# A minibinder against a Bacteroidota globin

The target was a globin from Bacteroidota, possibly one domain of a larger protein. Its site combined hydrophobic helix faces with neighbouring loops, and the binder was a 65-residue miniprotein with three helices.

Target sequence: MSETSFYEILGEERLTLLLDKFYDKVFASSIIGPLFSRAPKEEIKHKQHLFLTQFLGGPALYTQTIGNPKMKQRHFPHKITNEAKDEWLRCMKEAIQELDWDDRNKFNLYSCFPKLAQHMVNS

Starting binder: QRFSEEEFERLIREASRHPRVRRAQRNAEDIFEELFGEEARRARRSRRRRRRLLREFAIYLILGL

The predicted pose of the binder on its target:
């Protein structure tokens, strides 16, 4: 068992590139792109960078800096379908596949997301 | 794509047992608990409430709102 976190293996530069590739695909998608049209792209990417850093075992910067005061009062009136979830996962899979990185690491990274993404579906 | 859809799903299930993948899932749960605080503690006794809260958490993260 390695003591090195997945965040350390991925690295900051690769994480930044991943998110650039991912959001290029998301905003180009007719299926999920409209869900993101109400927020600045760079703000979304910044928040995701902090989340993925912490999610993968890096510094706890997301909870320390982003704790959005409105999160408890947040109301999202639209359903997120299985189709939207699948499209989000496809965009992530493709962005990971485009990285210059070991195939085993790519597969293991992608494997972190399906369970998280499933939570967003209203079923 | 080098694998059939069935093989891919099997490989994903196998990868989900990887210590780093399990750690990520625990980290997500820790983030959820820290950000939602009292609401998360209140939801522990109700799977329906917890699922609803996790859905809102995931939507917020996914959409960057």
């Amino acid at each position: 068992m390695s003591e090195t976190s997945f965040y350390e293996i991925l690295g900051e530069e690769r994480l930044t590139l991943l998110l650039d590739k991912f959001y290029d695909k998301v905003f180009a998608s007719s299926i999920i792109g409209p869900l993101f049209s109400r927020a600045p792209k760079e703000e979304i990417k910044h928040k995701q960078h902090l989340f993925l850093t912490q999610f993968l075992g890096g510094p706890a910067l997301y909870t320390q800096t982003i704790g959005n005061p409105k999160m408890k009062q947040r109301h999202f009136p639209h359903k997120i379908t299985n189709e939207a979830k699948d499209e989000w996962l496809r965009c992530m899979k493709e962005a990971i596949q485009e990285l210059d990185w070991d195939d085993r690491n790519k597969f293991n990274l992608y494997s972190c997301f399906p369970k998280l993404a499933q939570h967003m579906v209203n079923s | 794509q080098r694998f059939s859809e069935e093989e891919f799903e099997r490989l994903i299930r196998e990868a989900s047992r990887h210590p780093r993948v399990r750690r990520a899932q625990r980290n997500a749960e820790d983030i959820f608990e820290e950000l939602f605080g009292e609401e998360a503690r209140r939801a522990r006794r109700s799977r329906r409430r917890r699922r609803r809260l996790l859905r809102e958490f995931a939507i917020y993260l996914i959409l960057g709102l």

All structures and binding changes here were computed, and none was observed experimentally. Every swap was made in the binder, and each mutant was compared with the parent sequence, meaning the best design up to that point.

## The amino terminus and the helix faces

With Q1->R, the predicted verdict for binding was no change. Neither side chain at this terminal position made steady contact with the target.

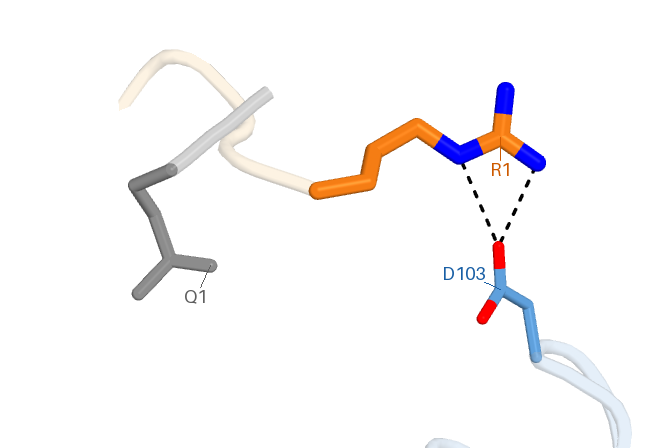
Q1->R near target D103, with the old side chain gray, the new one orange and target residues blue. In every panel, a dashed line is a polar contact in that particular model; some don't hold up in repeat predictions, and the text doesn't count them.

Versus the parent sequence, E34->F with R55->T was predicted to bind about equally well. F34 still lay against target T63 but gave up the hydrogen bond. T55 stopped packing against target H119 and N122, yet kept M120 and hydrogen-bonded to the H119 backbone, which may have compensated.

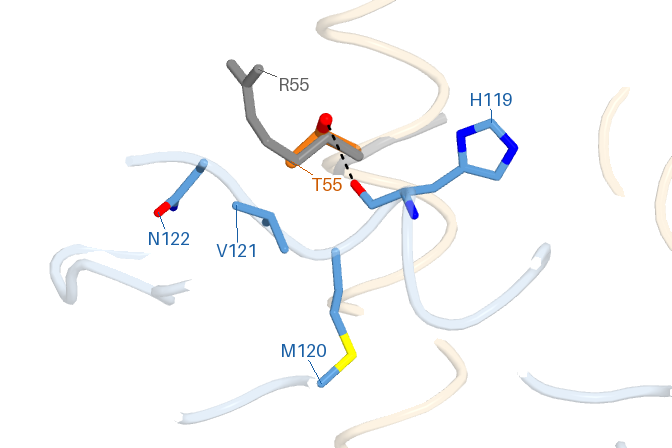
R55->T beside target H119, M120 and N122.

L35->V with I62->L left the modelled binder about as sticky as before. The shorter V35 only grazed target Y62 and T63, where leucine had packed. L62 added target L116 and A117 to its contacts, so a loss and a gain may have cancelled.

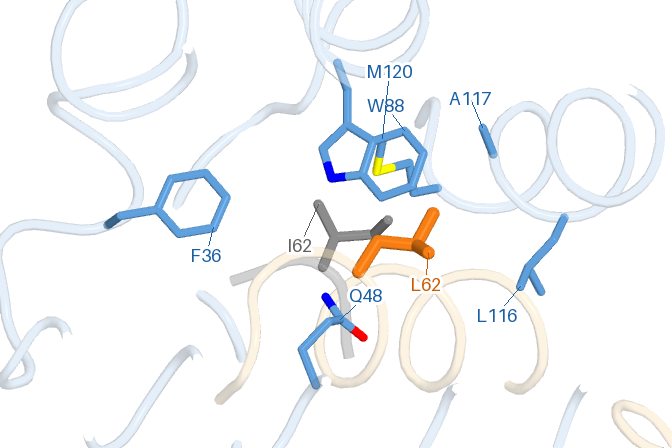
I62->L among target W88, L116, A117 and M120.

When I62->L was introduced alone, predicted binding improved, and this mutant became the parent sequence. Isoleucine had touched target W88 and M120. Leucine kept both, reached L116 and A117, and made a backbone hydrogen bond to W88, while binder L63 gained a backbone bond to target S37. Branching one carbon farther out probably suited this hydrophobic pocket. The comparison also implied that L35->V had been a cost.

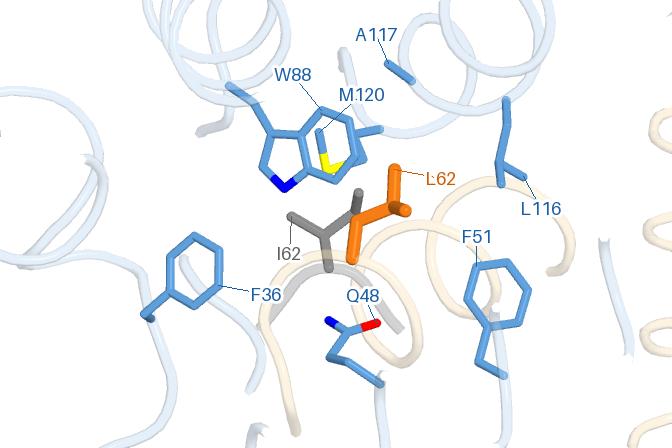
I62->L with target F36, W88, L116 and M120.

Against this new parent sequence, H18->L was predicted to bind worse. Both residues touched target N108, though leucine may have been a poorer neighbour for its polar amide. Elsewhere, binder F8 lost target K93 and F107, and the bond from binder L63 to target S37 disappeared, hinting at a wider shift.

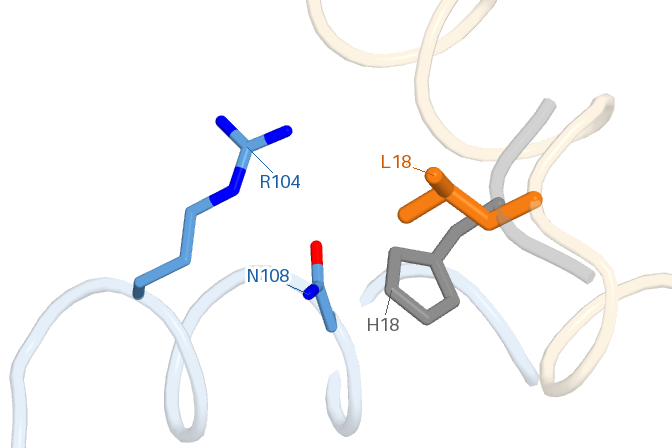
H18->L beside target R104 and N108.

## The tail and the helix-loop junctions

L65->Q made the binder neither more nor less sticky in the prediction. Glutamine kept leucine's contacts with target S37, F76 and K47, and added a hydrogen bond to the target's L35 backbone. This terminal position evidently tolerated a polar side chain.

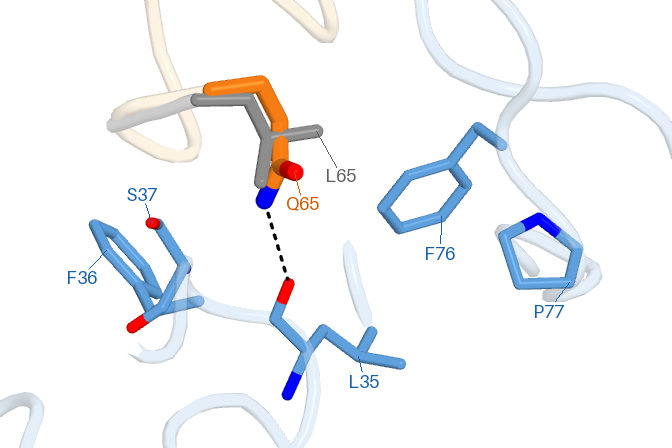
L65->Q near target L35, S37 and F76.

For R52->A with L63->F, the computed verdict was impairment. Position 52 had no steady contact either way. F63 gained target F76 and I80 but lost I32, and binder residues 63 to 65 all lost their hold on target S37. The ring may have displaced the tail, though it was not tested alone.

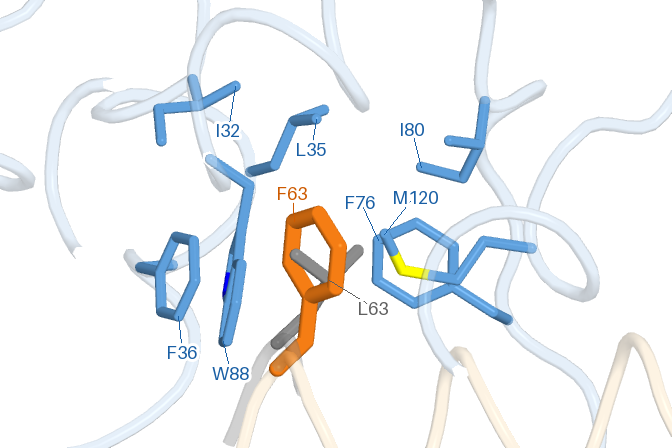
L63->F among target I32, F36, F76 and I80.

Relative to the parent sequence, L35->W with F57->R was predicted to bind far worse. W35 left target T63 for G67 and N68, hydrogen-bonding to the G67 backbone. Position 57 went from brushing target L116 to brushing N68, and binder L54 lost target H119. Either the bulky indole or the new charge could have disturbed the fit.

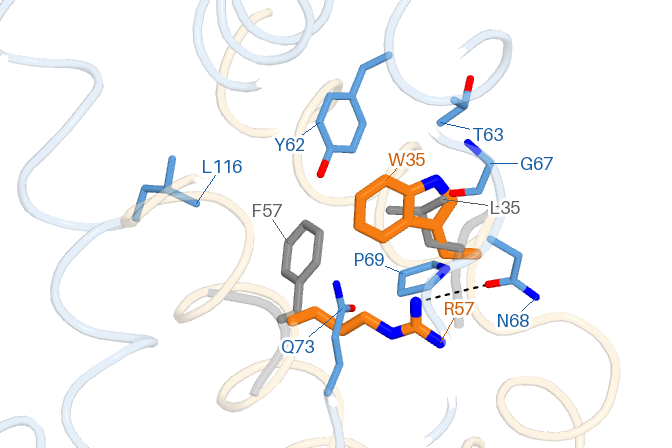
L35->W and F57->R with target Y62, G67, N68 and L116.

L35->K with R55->G rendered the modelled binder less sticky. Lysine bonded to the backbone of target I66 and G67 but abandoned T63 and P69. Glycine barely reached target H119 and M120, where arginine had packed, and may also have loosened the helix.

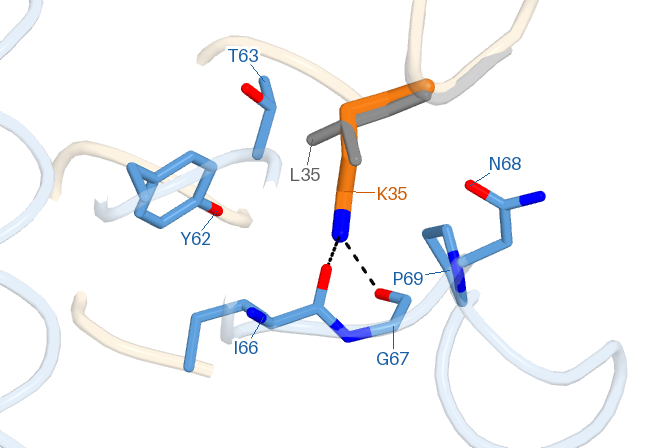
L35->K beside target Y62, I66 and G67.

When F8->V and L35->Q were introduced, predicted binding declined. F8 had covered target K93, F107 and Y110, whereas valine just skimmed F107. Q35 bonded to the target's G67 backbone but lost Y62 and T63. Both swaps removed packing, and once again a hydrogen bond from position 35 did not rescue the mutant.

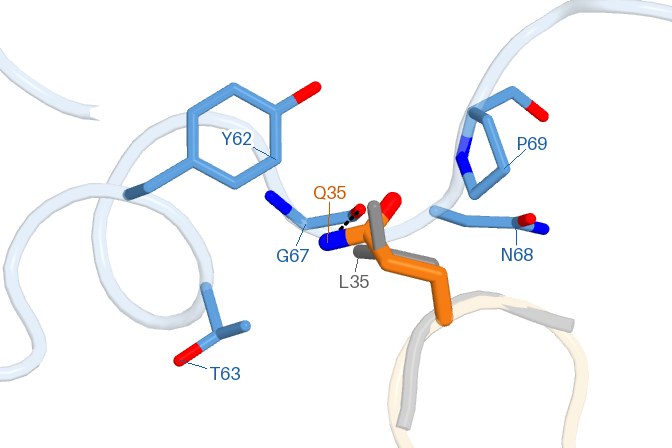
L35->Q near target Y62, T63, G67 and P69.

Versus the parent sequence, G64->K was expected to bind about as well. Lysine kept the backbone bond to target S37, packed against I44, K47 and Q48, and hydrogen-bonded to Q48. However, binder L61 and L65 lost their backbone bonds to target Q48 and K47, perhaps offsetting the gain.

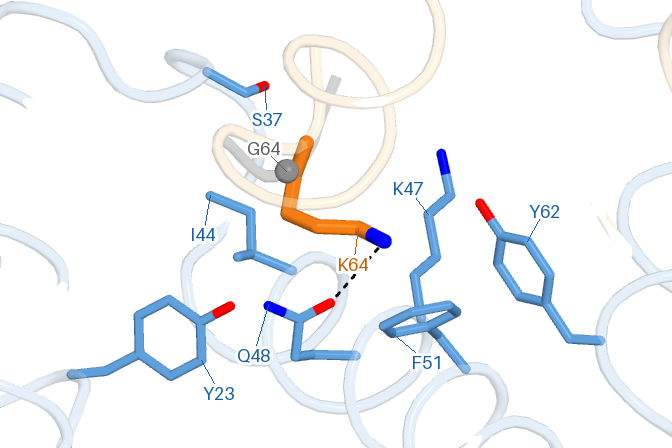
G64->K among target S37, I44, K47 and Q48.

## The target's terminal helix and the interface rim

A58->G made the binder less sticky in the model. Alanine's methyl had rested on target H119 and M120, while glycine scarcely touched M120, and binder R55 also lost both residues. That one methyl probably supplied close packing as well as helix stability.

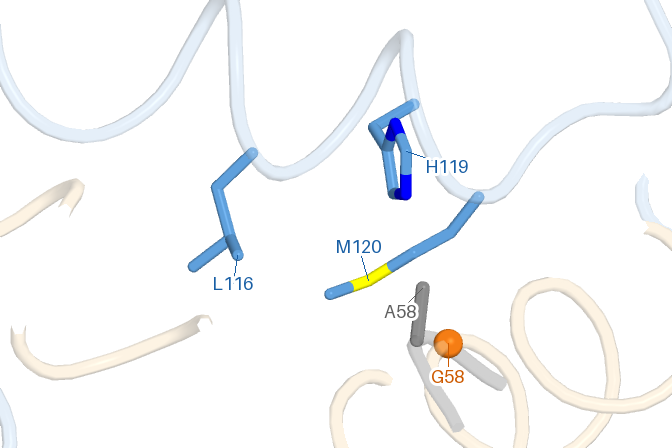
A58->G facing target L116, H119 and M120.

With E14->Y and L65->Y, the predicted verdict was little change. Position 14 made no steady contact before or after. Y65 kept target F76 and K47 and exchanged S37 for R38 and P77, so the larger ring found new neighbours without apparent benefit.

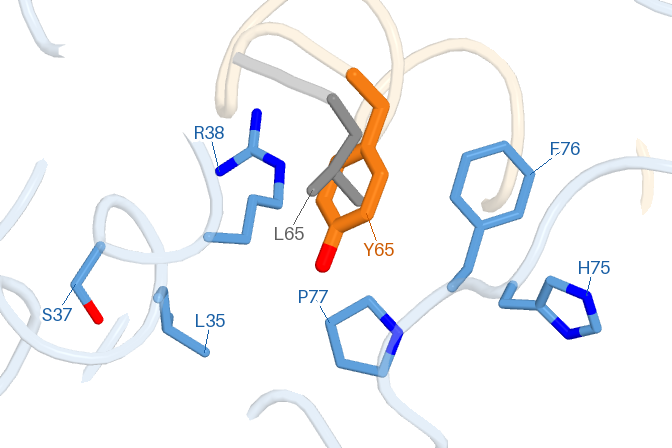
L65->Y near target S37, R38, F76 and P77.

Compared with the parent sequence, F3->M with R55->V was predicted to bind worse. Methionine largely lost phenylalanine's contact with target F107. Valine kept only target N122 and, unlike the similarly sized threonine, made no bond to H119. Either loss could have mattered.

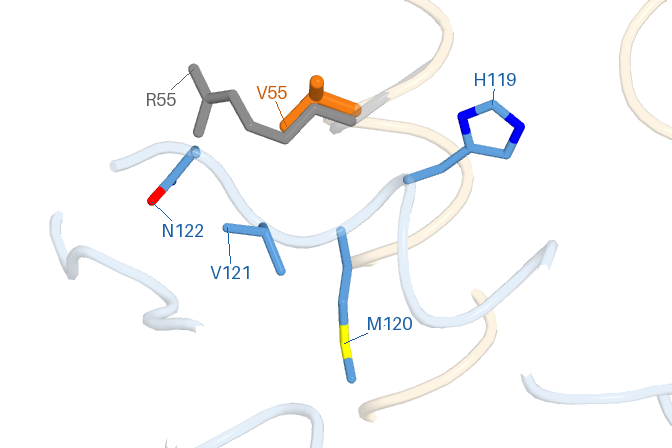
R55->V beside target H119, M120 and N122.

L11->F with E29->R left the computed stickiness about the same. Phenylalanine lay against target F107 just as leucine had, and position 29 had no steady partner with either charge.

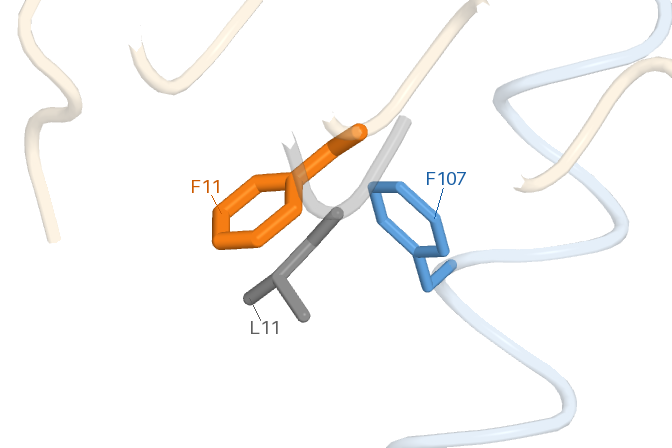
L11->F against target F107.

When N27->Q and E56->D were introduced, predicted binding suffered. The longer Q27 still packed on target F55 but moved its hydrogen bond from the F55 backbone to that of Q54. The shorter D56 lost a salt bridge to target R74 and most of its contact with F76. Both swaps preserved chemistry, so reach was the likely issue.

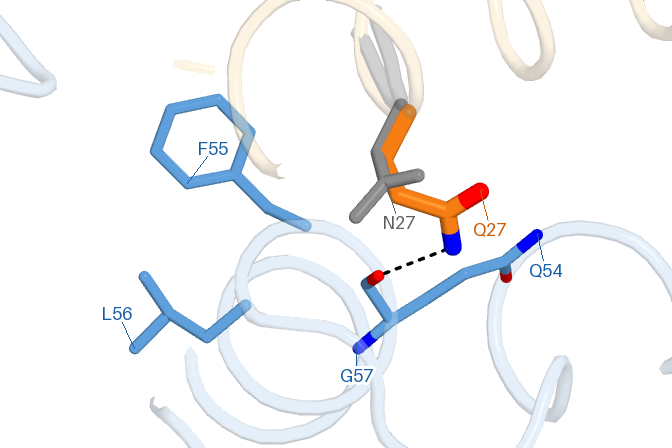
N27->Q beside target Q54 and F55.

## The end of the binder's third helix

Versus the parent sequence, L61->A with L65->Q was predicted to bind better, and both swaps were carried forward. A61 gave up target Y62 but kept F51 and the backbone bond to Q48, while binder F57 now packed against target F51 and L116. Q65 again bonded to the target's L35 backbone. Since L65->Q alone had been neutral, alanine probably made the difference, perhaps by leaving room for F57, though the two swaps may have cooperated.

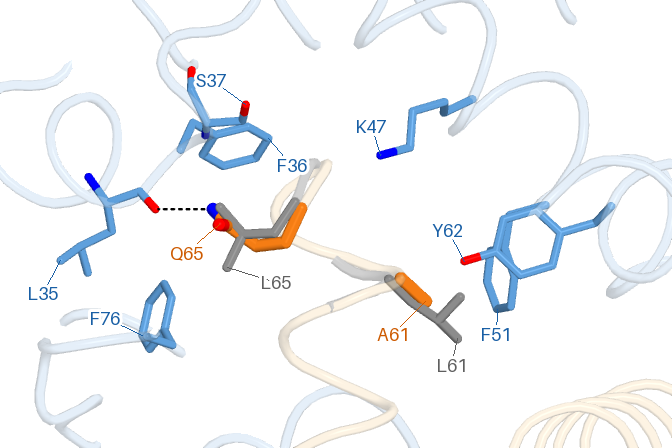
L61->A and L65->Q with target L35, S37, F51 and Y62.

R50->Y with G64->P rendered the modelled binder no more or less sticky. Position 50 had no steady contact in either form. Proline packed against target F36, I44, K47 and Q48, which glycine had only brushed, and made a backbone bond to S37. Binder L62 and Q65 lost backbone bonds to target Q48 and K47, another apparent trade.

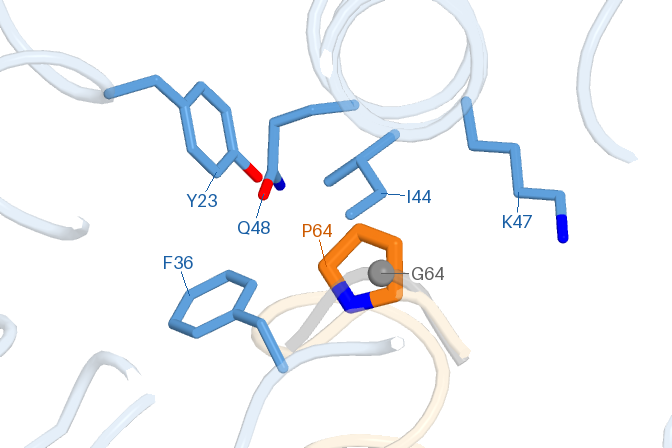
G64->P among target F36, I44, K47 and Q48.

## What this globin wants from a binder

The best design carried L61->A, I62->L and L65->Q. It was predicted to bind far better than the starting design, with a confidently modelled interface.

Final binder: QRFSEEEFERLIREASRHPRVRRAQRNAEDIFEELFGEEARRARRSRRRRRRLLREFAIYALLGQ

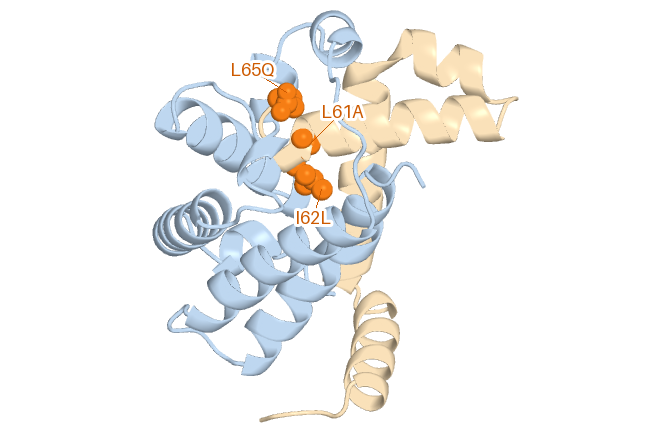
The final complex, with the target pale blue, the binder pale orange and the changed side chains as orange spheres.

The predictions favored close hydrophobic fit along the binder's third helix: leucine at 62 against target W88, L116, A117 and M120, and alanine at 58 against H119 and M120. Less directly, they favored a small residue at 61 beside F57, and leucine at 63 with its backbone bonded to target S37.

On the second helix they favored leucine at 35 against target Y62 and T63, and in the preceding loop, histidine over leucine at 18. Paired swaps gave weaker support for keeping F3 and F8 on target F107, N27 on target F55, E56 near the target's R74, and a residue at 55 able to engage target H119. Positions 1, 14, 29, 50, 64 and 65 tolerated the swaps tried.

The predictions argued against glycine at 58 and, more tentatively, against bulkier, shorter or polar residues at 35, a ring at 63 and a charge at 57. Extra contacts brought no predicted gain when they came at the expense of existing packing or backbone hydrogen bonds.